Q: What are the target and the starting design?

A: The target is a STAS domain-containing protein from Micromonosporaceae, possibly one domain of it: MSAVQVEVTGELDLATAPALLEQVRTTLAGRPDAIVLDLTGVTFCDSSGINALVDAHTLAGAGGTTLRVTNPQRITRRALEITGVLPLLTGA

The starting design is an 82-residue minibinder: QFFAFAKIDKNASREELVERLRRFFYDAIAERAKDEDLLEDYIYVIKKLIRNAFRDRPDVEEIVDRVADELLRILRRRLESQ

The two are predicted to dock like this:
């Protein structure tokens, strides 16, 4: 089993979403079994950031890679909760 | 659900947007906002989500304020009755 941990830092928004998706796409080239996005360093996540996380999950899953997130800061967790994506992104 | 939020017509009338957003977010947080601190967390996040999603509307701040005020009024009263 191969898992790649990716640290994400700063803001997840419209400006940074393309870079996140490109990093995921690059990581997927190695065909890992799983990608874990460590959100410890994410200080802000808006609707565009949430879209990017969902898109990354979908992209990974299409090739058989499980993508999950860990360590969302308090406000990021609240955003993932009320938008309903937390179970998708944590595997619950 | 996030997908239902994303499907809201960004060009709808202000009154329609306020009503649909209030309903969506009430359904999302009514059972989660069990105390004042949690309620304030959720309202903070809701404001940012609306502000970002409808950022191109010249009246976005009015929509944000109305949705937040309506949710706070309803949910604070609910907390006080417990």
């Amino acid at each position: 089993m191969s898992a790649v941990q990716v640290e994400v830092t700063g803001e997840l928004d419209l400006a940074t979403a393309p870079a996140l998706l490109e990093q995921v796409r690059t990581t997927l080239a190695g065909r890992p079994d799983a990608i874990v996005l460590d959100l410890t360093g994410v200080t802000f996540c808006d609707s565009s950031g949430i879209n990017a996380l969902v898109d990354a999950h979908t992209l990974a899953g299409a090739g058989g890679t499980t993508l999950r997130v860990t360590n969302p800061q308090r406000i990021t967790r609240r955003a993932l909760e009320i938008t309903g994506v937390l179970p998708l992104l944590t595997g619950a | 659900q996030f997908f239902a939020f994303a499907k809201i017509d960004k060009n709808a009338s202000r009154e329609e947007l306020v009503e649909r957003l209030r309903r969506f977010f009430y359904d999302a947080i009514a059972e989660r906002a069990k105390d004042e601190d949690l309620l304030e967390d959720y309202i903070y996040v809701i404001k940012k989500l609306i502000r970002n999603a409808f950022r191109d509307r010249p009246d976005v701040e009015e929509i944000v304020d109305r949705v937040a005020d309506e949710l706070l009024r309803i949910l604070r009263r609910r907390l006080e009755s417990q």

All structures and outcomes here come from computer prediction, with no laboratory measurement.

Q: How does the binder sit?

A: Its third helix runs along target Ile75, Arg78, Ala79 and Ile82, with binder Asp41 forming salt bridges to target Arg74 and Arg78. Its second helix also covers Ile82. From its first helix, Phe2 rests against target Ile50, Asn51, Thr83 and Val85.

Q: What comes of swapping the binder's lysine 48 to arginine and alanine 53 to glutamine?

A: The modelled interface improves, making this the current lead. Arg48 stays against target Phe44 and adds a salt bridge to Glu11. Gln53 hydrogen-bonds to target Ser47, which alanine only grazed. Either added reach could be responsible.

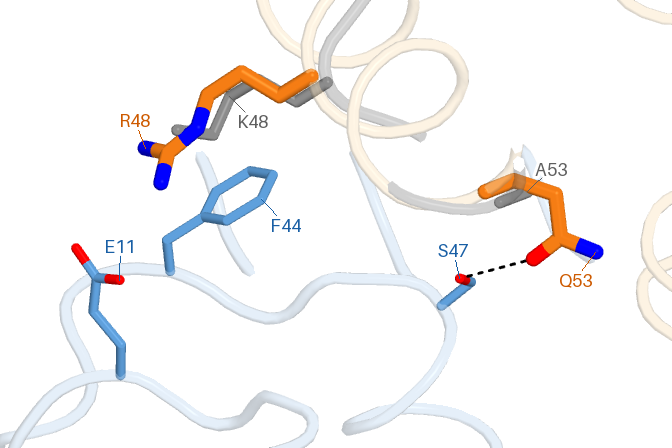
Lysine 48 to arginine and alanine 53 to glutamine beside target Glu11, Phe44 and Ser47, with old side chains gray, new ones orange and target residues blue. These views use one predicted model apiece and draw its polar contacts as dashes; the text goes by what most predictions agree on, which may be fewer bonds.

Q: Phenylalanine 24 to threonine, with tyrosine 42 to tryptophan?

A: That ranks far worse than the current lead. Trp42 still covers target Arg78 and Ile82 but loses tyrosine's hydrogen bond to Glu81, perhaps for lack of a hydroxyl. Thr24 gives up a faint touch on Ile82.

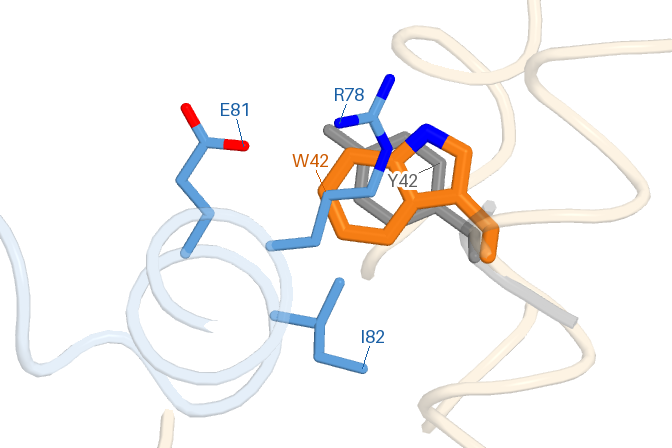
Tyrosine 42 to tryptophan, with target Arg78, Glu81 and Ile82.

Q: What about tyrosine 42 to glutamine and arginine 48 to methionine?

A: The pair is predicted to be harmful. Gln42 misses the hydrogen bond to target Glu81, and uncharged Met48 cannot form the salt bridge to Glu11. Both losses may count.

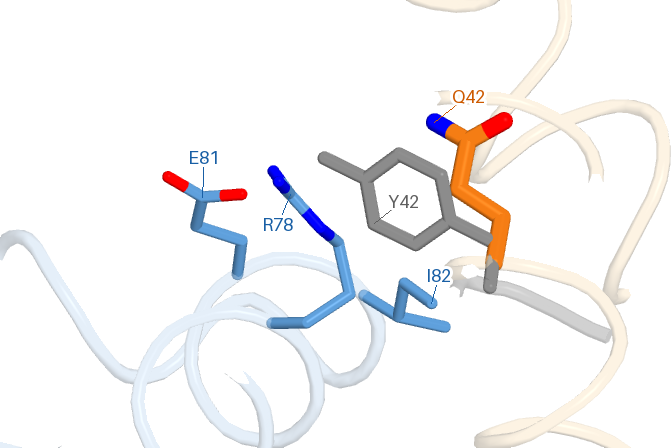
Tyrosine 42 to glutamine, with target Arg78, Glu81 and Ile82.

Q: Glutamine 1 to asparagine, plus asparagine 52 to glutamine?

A: These are predicted to be harmless, but bring no gain and are not kept. Position 1 only brushes the target either way. Gln52 stays against target Asp46 without the hydrogen bond, suggesting that bond is dispensable.

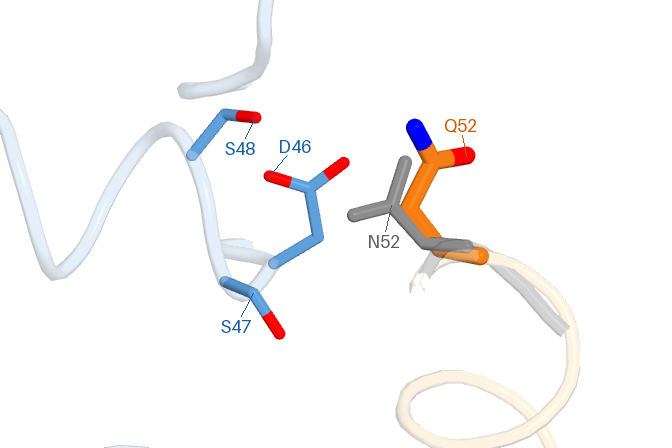
Asparagine 52 to glutamine, with target Asp46, Ser47 and Ser48.

Q: How do phenylalanine 2 to arginine and arginine 32 to phenylalanine fare?

A: The modelled interface deteriorates. Phe32 keeps contact with target Glu81, but Arg2 leaves the largely nonpolar patch around target Ile50 and Thr83, losing a backbone hydrogen bond to Thr83. Binder Phe3 moves in, apparently an incomplete substitute.

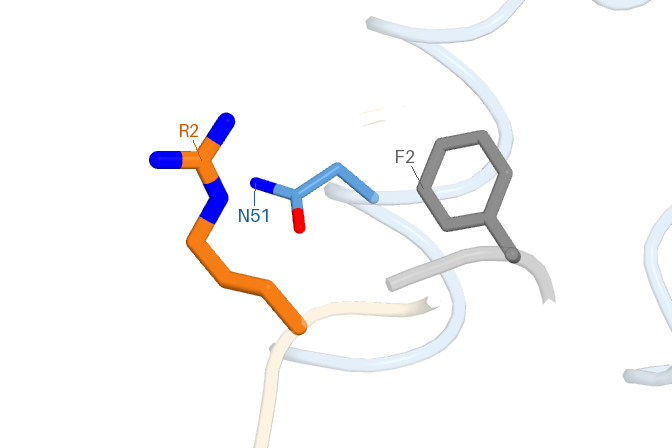
Phenylalanine 2 to arginine near target Asn51, with the old binder laid onto the new pose.

Q: And phenylalanine 2 to methionine with arginine 32 to histidine?

A: This design ranks worse. Met2 merely grazes target Asn51, and His32 has no stable contact. Methionine is hydrophobic, so the patch may need a ring's shape as well as a nonpolar surface.

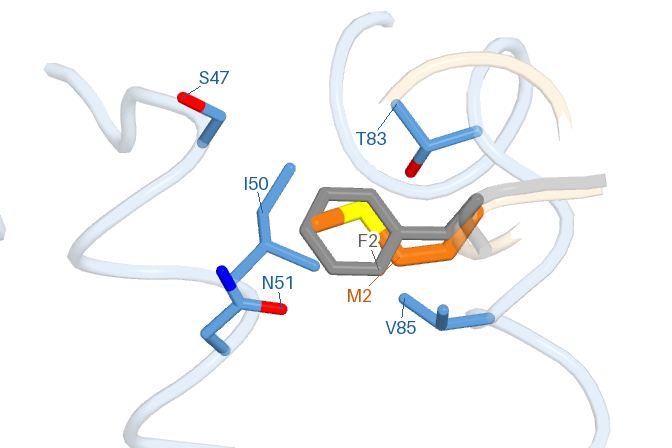
Phenylalanine 2 to methionine, with target Ser47, Ile50, Asn51, Thr83 and Val85.

Q: Arginine 32 to leucine and asparagine 52 to serine?

A: The ranking holds about level, and the current lead stays. Ser52 preserves the hydrogen bond to target Asp46. Leu32 lets go of target Glu81, so that contact seems to matter little.

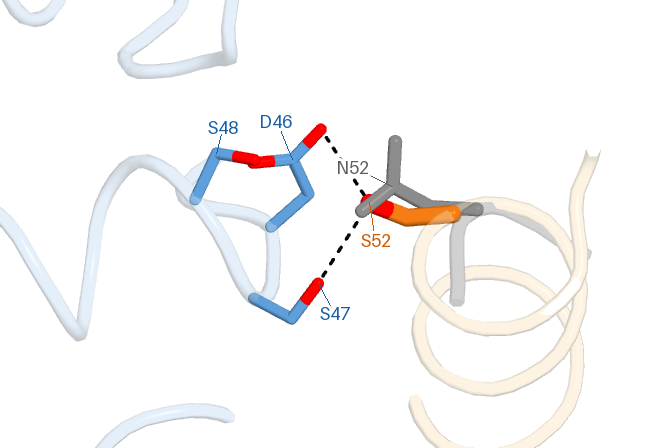
Asparagine 52 to serine, with target Asp46, Ser47 and Ser48.

Q: What happens with arginine 32 to lysine and tyrosine 42 to arginine?

A: The modelled interface deteriorates sharply. Arg42 gains a salt bridge to target Glu81 but brings positive charge close to Arg78, and repulsion may outweigh the gain. Lys32 hardly reaches Glu81.

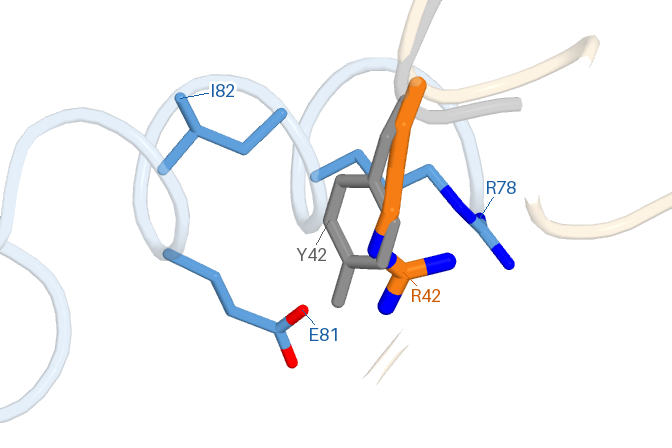
Tyrosine 42 to arginine, with target Arg78, Glu81 and Ile82.

Q: Asparagine 52 to histidine, together with glutamine 53 to serine?

A: It ranks worse. His52 keeps the hydrogen bond to target Asp46, while the shorter Ser53 loses the one to Ser47. That points toward position 53, without excluding a cost from histidine.

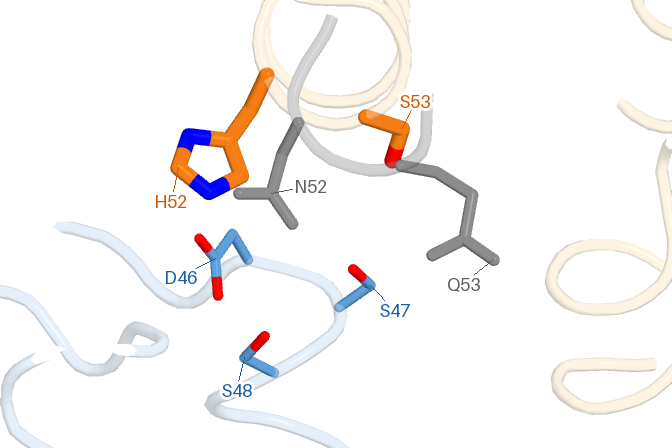
Asparagine 52 to histidine and glutamine 53 to serine, with target Asp46, Ser47 and Ser48.

Q: What about glutamine 1 to serine and isoleucine 46 to leucine?

A: The pair is predicted to be helpful and is carried into the current lead. The contacts do not explain why: Ser1 only skims target Thr83, and Leu46, like isoleucine, only skims Ile82.

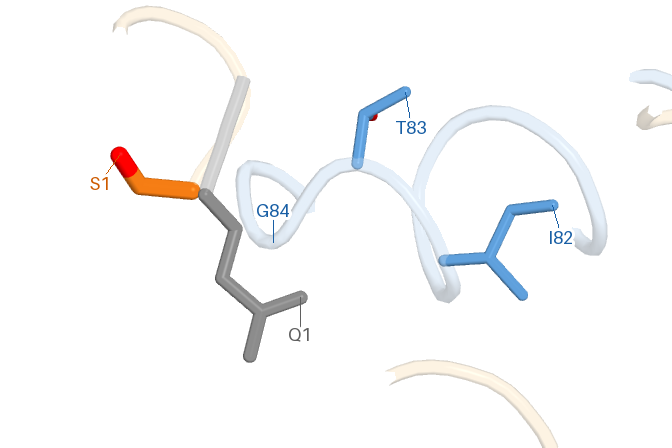
Glutamine 1 to serine, with target Ile82, Thr83 and Gly84.

Q: Leucine 38 to methionine and valine 45 to proline?

A: These are predicted to be very harmful. Val45 nestles among target Ile75, Arg78, Ala79 and Ile82, whereas proline loses both isoleucines and, lacking a backbone NH, may distort the helix. Met38 drops a marginal contact with Arg78.

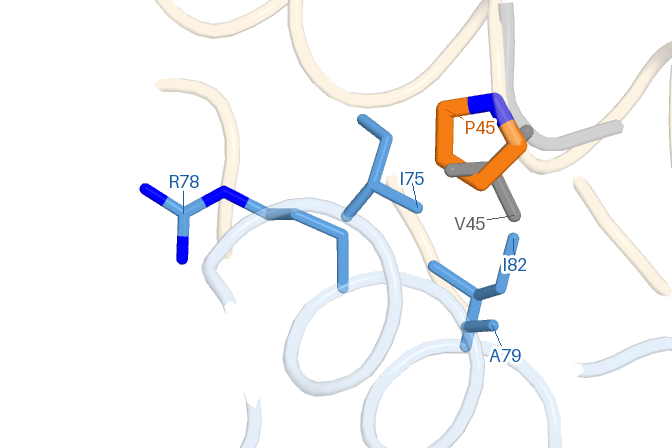
Valine 45 to proline, with target Ile75, Arg78, Ala79 and Ile82.

Q: How about tyrosine 44 to arginine with asparagine 52 to glutamate?

A: The modelled interface deteriorates. Arg44 largely abandons target Ile75, which the ring covered. Glu52 loses hydrogen bonds to target Asp46 and Ser47 and sets its negative charge beside Asp46. Either could be costly.

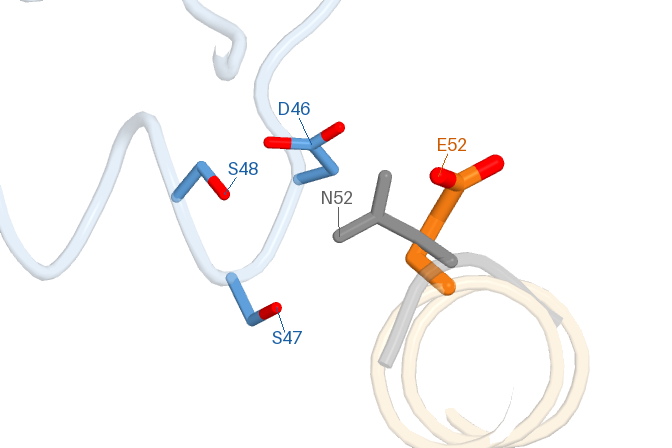
Asparagine 52 to glutamate, with target Asp46, Ser47 and Ser48.

Q: Phenylalanine 2 to arginine and phenylalanine 3 to tyrosine?

A: Together they are predicted to be harmless, leaving the current lead in place. Arg2 comes away, but Tyr3 takes over target Ile50, Asn51, Thr83 and Val85 and hydrogen-bonds to the Ser47 backbone. A neighbouring ring can apparently fill the same patch.

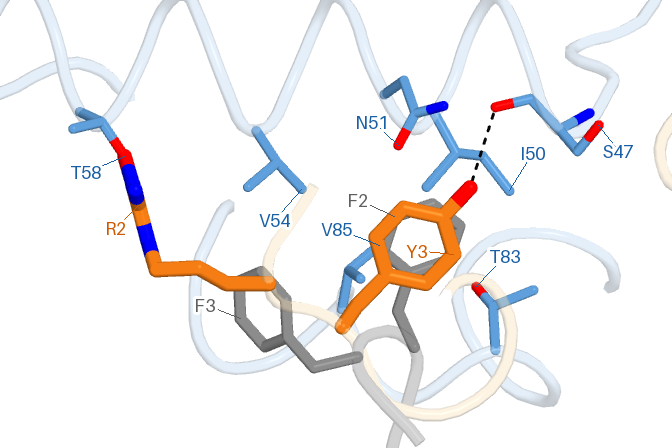
Phenylalanine 2 to arginine and phenylalanine 3 to tyrosine, with target Ser47, Ile50, Asn51, Val54, Thr58, Thr83 and Val85, and the old binder laid onto the new pose.

Q: What of tyrosine 42 to glutamate and asparagine 52 to histidine?

A: That ranks far worse. The binder cannot be placed reliably, so its new contacts are unknown. Glutamate might repel target Glu81, tyrosine's hydrogen-bond partner, though histidine may contribute.

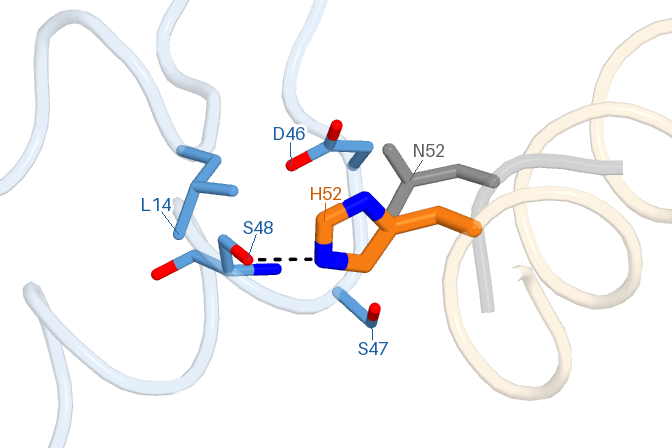
Asparagine 52 to histidine, with target Leu14, Asp46, Ser47 and Ser48.

Q: Phenylalanine 2 to tyrosine, with leucine 46 to isoleucine?

A: The combination is predicted to be harmful. Tyr2 retains the ring's contacts and adds a hydrogen bond to the backbone of target Ser47, while position 46 still just brushes Ile82. The contacts offer no clear cause, though undoing Leu46 may matter.

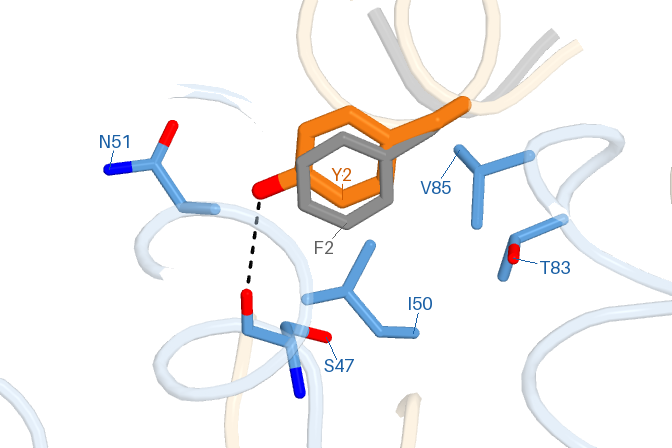
Phenylalanine 2 to tyrosine, with target Ser47, Ile50, Asn51, Thr83 and Val85.

Q: And phenylalanine 2 to leucine with alanine 28 to leucine?

A: The design ranks worse. Leu2 holds target Ser47 and Ile50 but loses Asn51, Thr83 and Val85, as if too small for the patch. Leu28 touches target Ile82 as alanine does, yet binder Leu49 slips off it, so crowding is also possible.

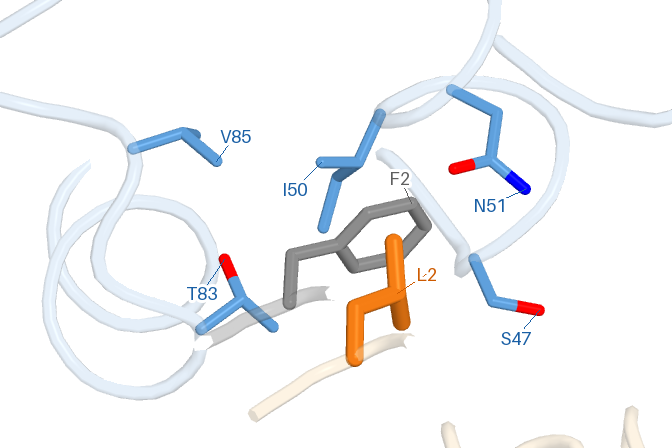
Phenylalanine 2 to leucine, with target Ser47, Ile50, Asn51, Thr83 and Val85.

Q: Phenylalanine 2 to tyrosine and asparagine 52 to serine?

A: The modelled interface improves, and this becomes the current lead. Tyr2 extends to target Val54 and hydrogen-bonds to Asn51. Ser52 gives up the bond to target Asp46 but bonds to both the backbone and side chain of Ser47. Neither swap brought a gain in its earlier pairing, so the credit cannot be divided.

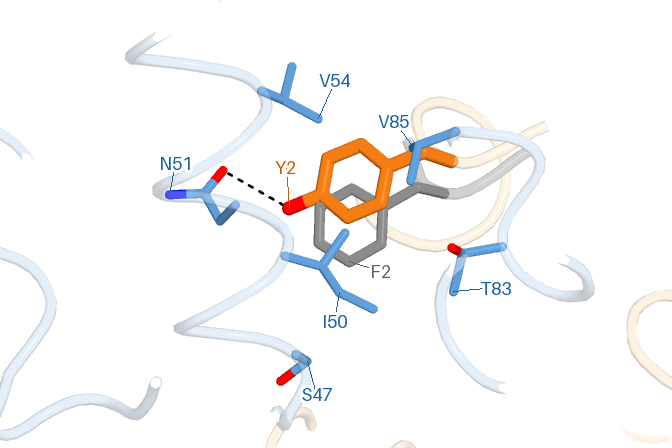
Phenylalanine 2 to tyrosine, with target Ser47, Ile50, Asn51, Val54, Thr83 and Val85.

Q: What about arginine 32 to glutamine and leucine 49 to histidine?

A: The modelled interface deteriorates severely, with no trustworthy binding position. Leu49 sits among target Asp46, Ser47, Ile82 and Thr83, where a polar ring may fit poorly. It is the likelier cause, since losing Arg32 was tolerated once before.

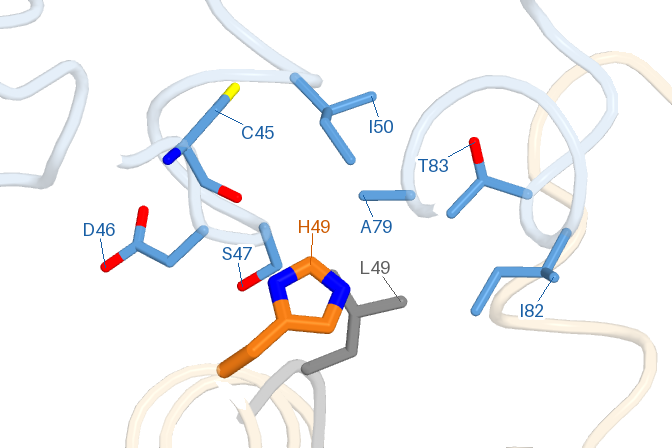
Leucine 49 to histidine, with target Cys45, Asp46, Ser47, Ile50, Ala79, Ile82 and Thr83.

Q: Which design is best overall?

A: The one carrying Ser1, Tyr2, Leu46, Arg48, Ser52 and Gln53. It ranks far better than the start, with a confidently predicted interface.

Its sequence is: SYFAFAKIDKNASREELVERLRRFFYDAIAERAKDEDLLEDYIYVLKRLIRSQFRDRPDVEEIVDRVADELLRILRRRLESQ

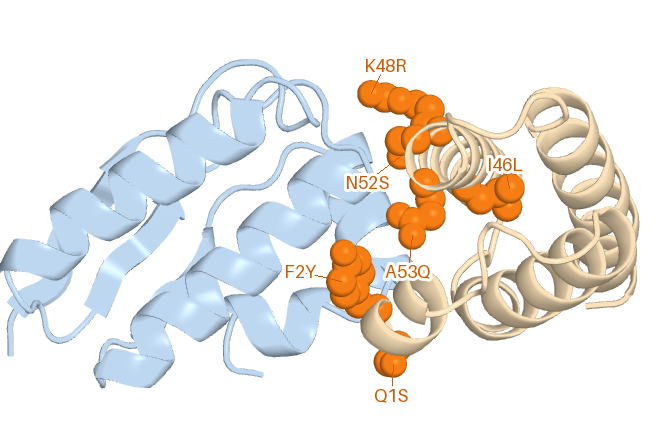
The whole final complex, with the target pale blue, the binder pale orange and side chains that differ from the start as orange spheres.

Q: What does this target want from a binder?

A: The predictions favor an aromatic ring, from binder position 2 or possibly 3, on target Ile50, Asn51, Thr83 and Val85. They favor nonpolar Val45 and Leu49 along the target's Ile75 to Thr83 stretch, with Tyr44 over Ile75. Binder Tyr42 suits its site by covering target Arg78 and Ile82 while bonding to Glu81; every design replacing it ranks worse. Binder Asp41, never swapped, complements target Arg74 and Arg78.

At the edge, they favor neutral polar side chains at binder 52 and 53 reaching target Ser47, and arginine at 48 against target Phe44, although its bridge to Glu11 is missing from the final model. Leucine appears preferable at binder 46, for unclear reasons.

With the caution that swaps came in pairs, the predictions argue against like charges beside target Asp46, Arg78 or Glu81, proline or histidine in the binder's nonpolar contact strip, and leaving the Ile50 patch without a ring.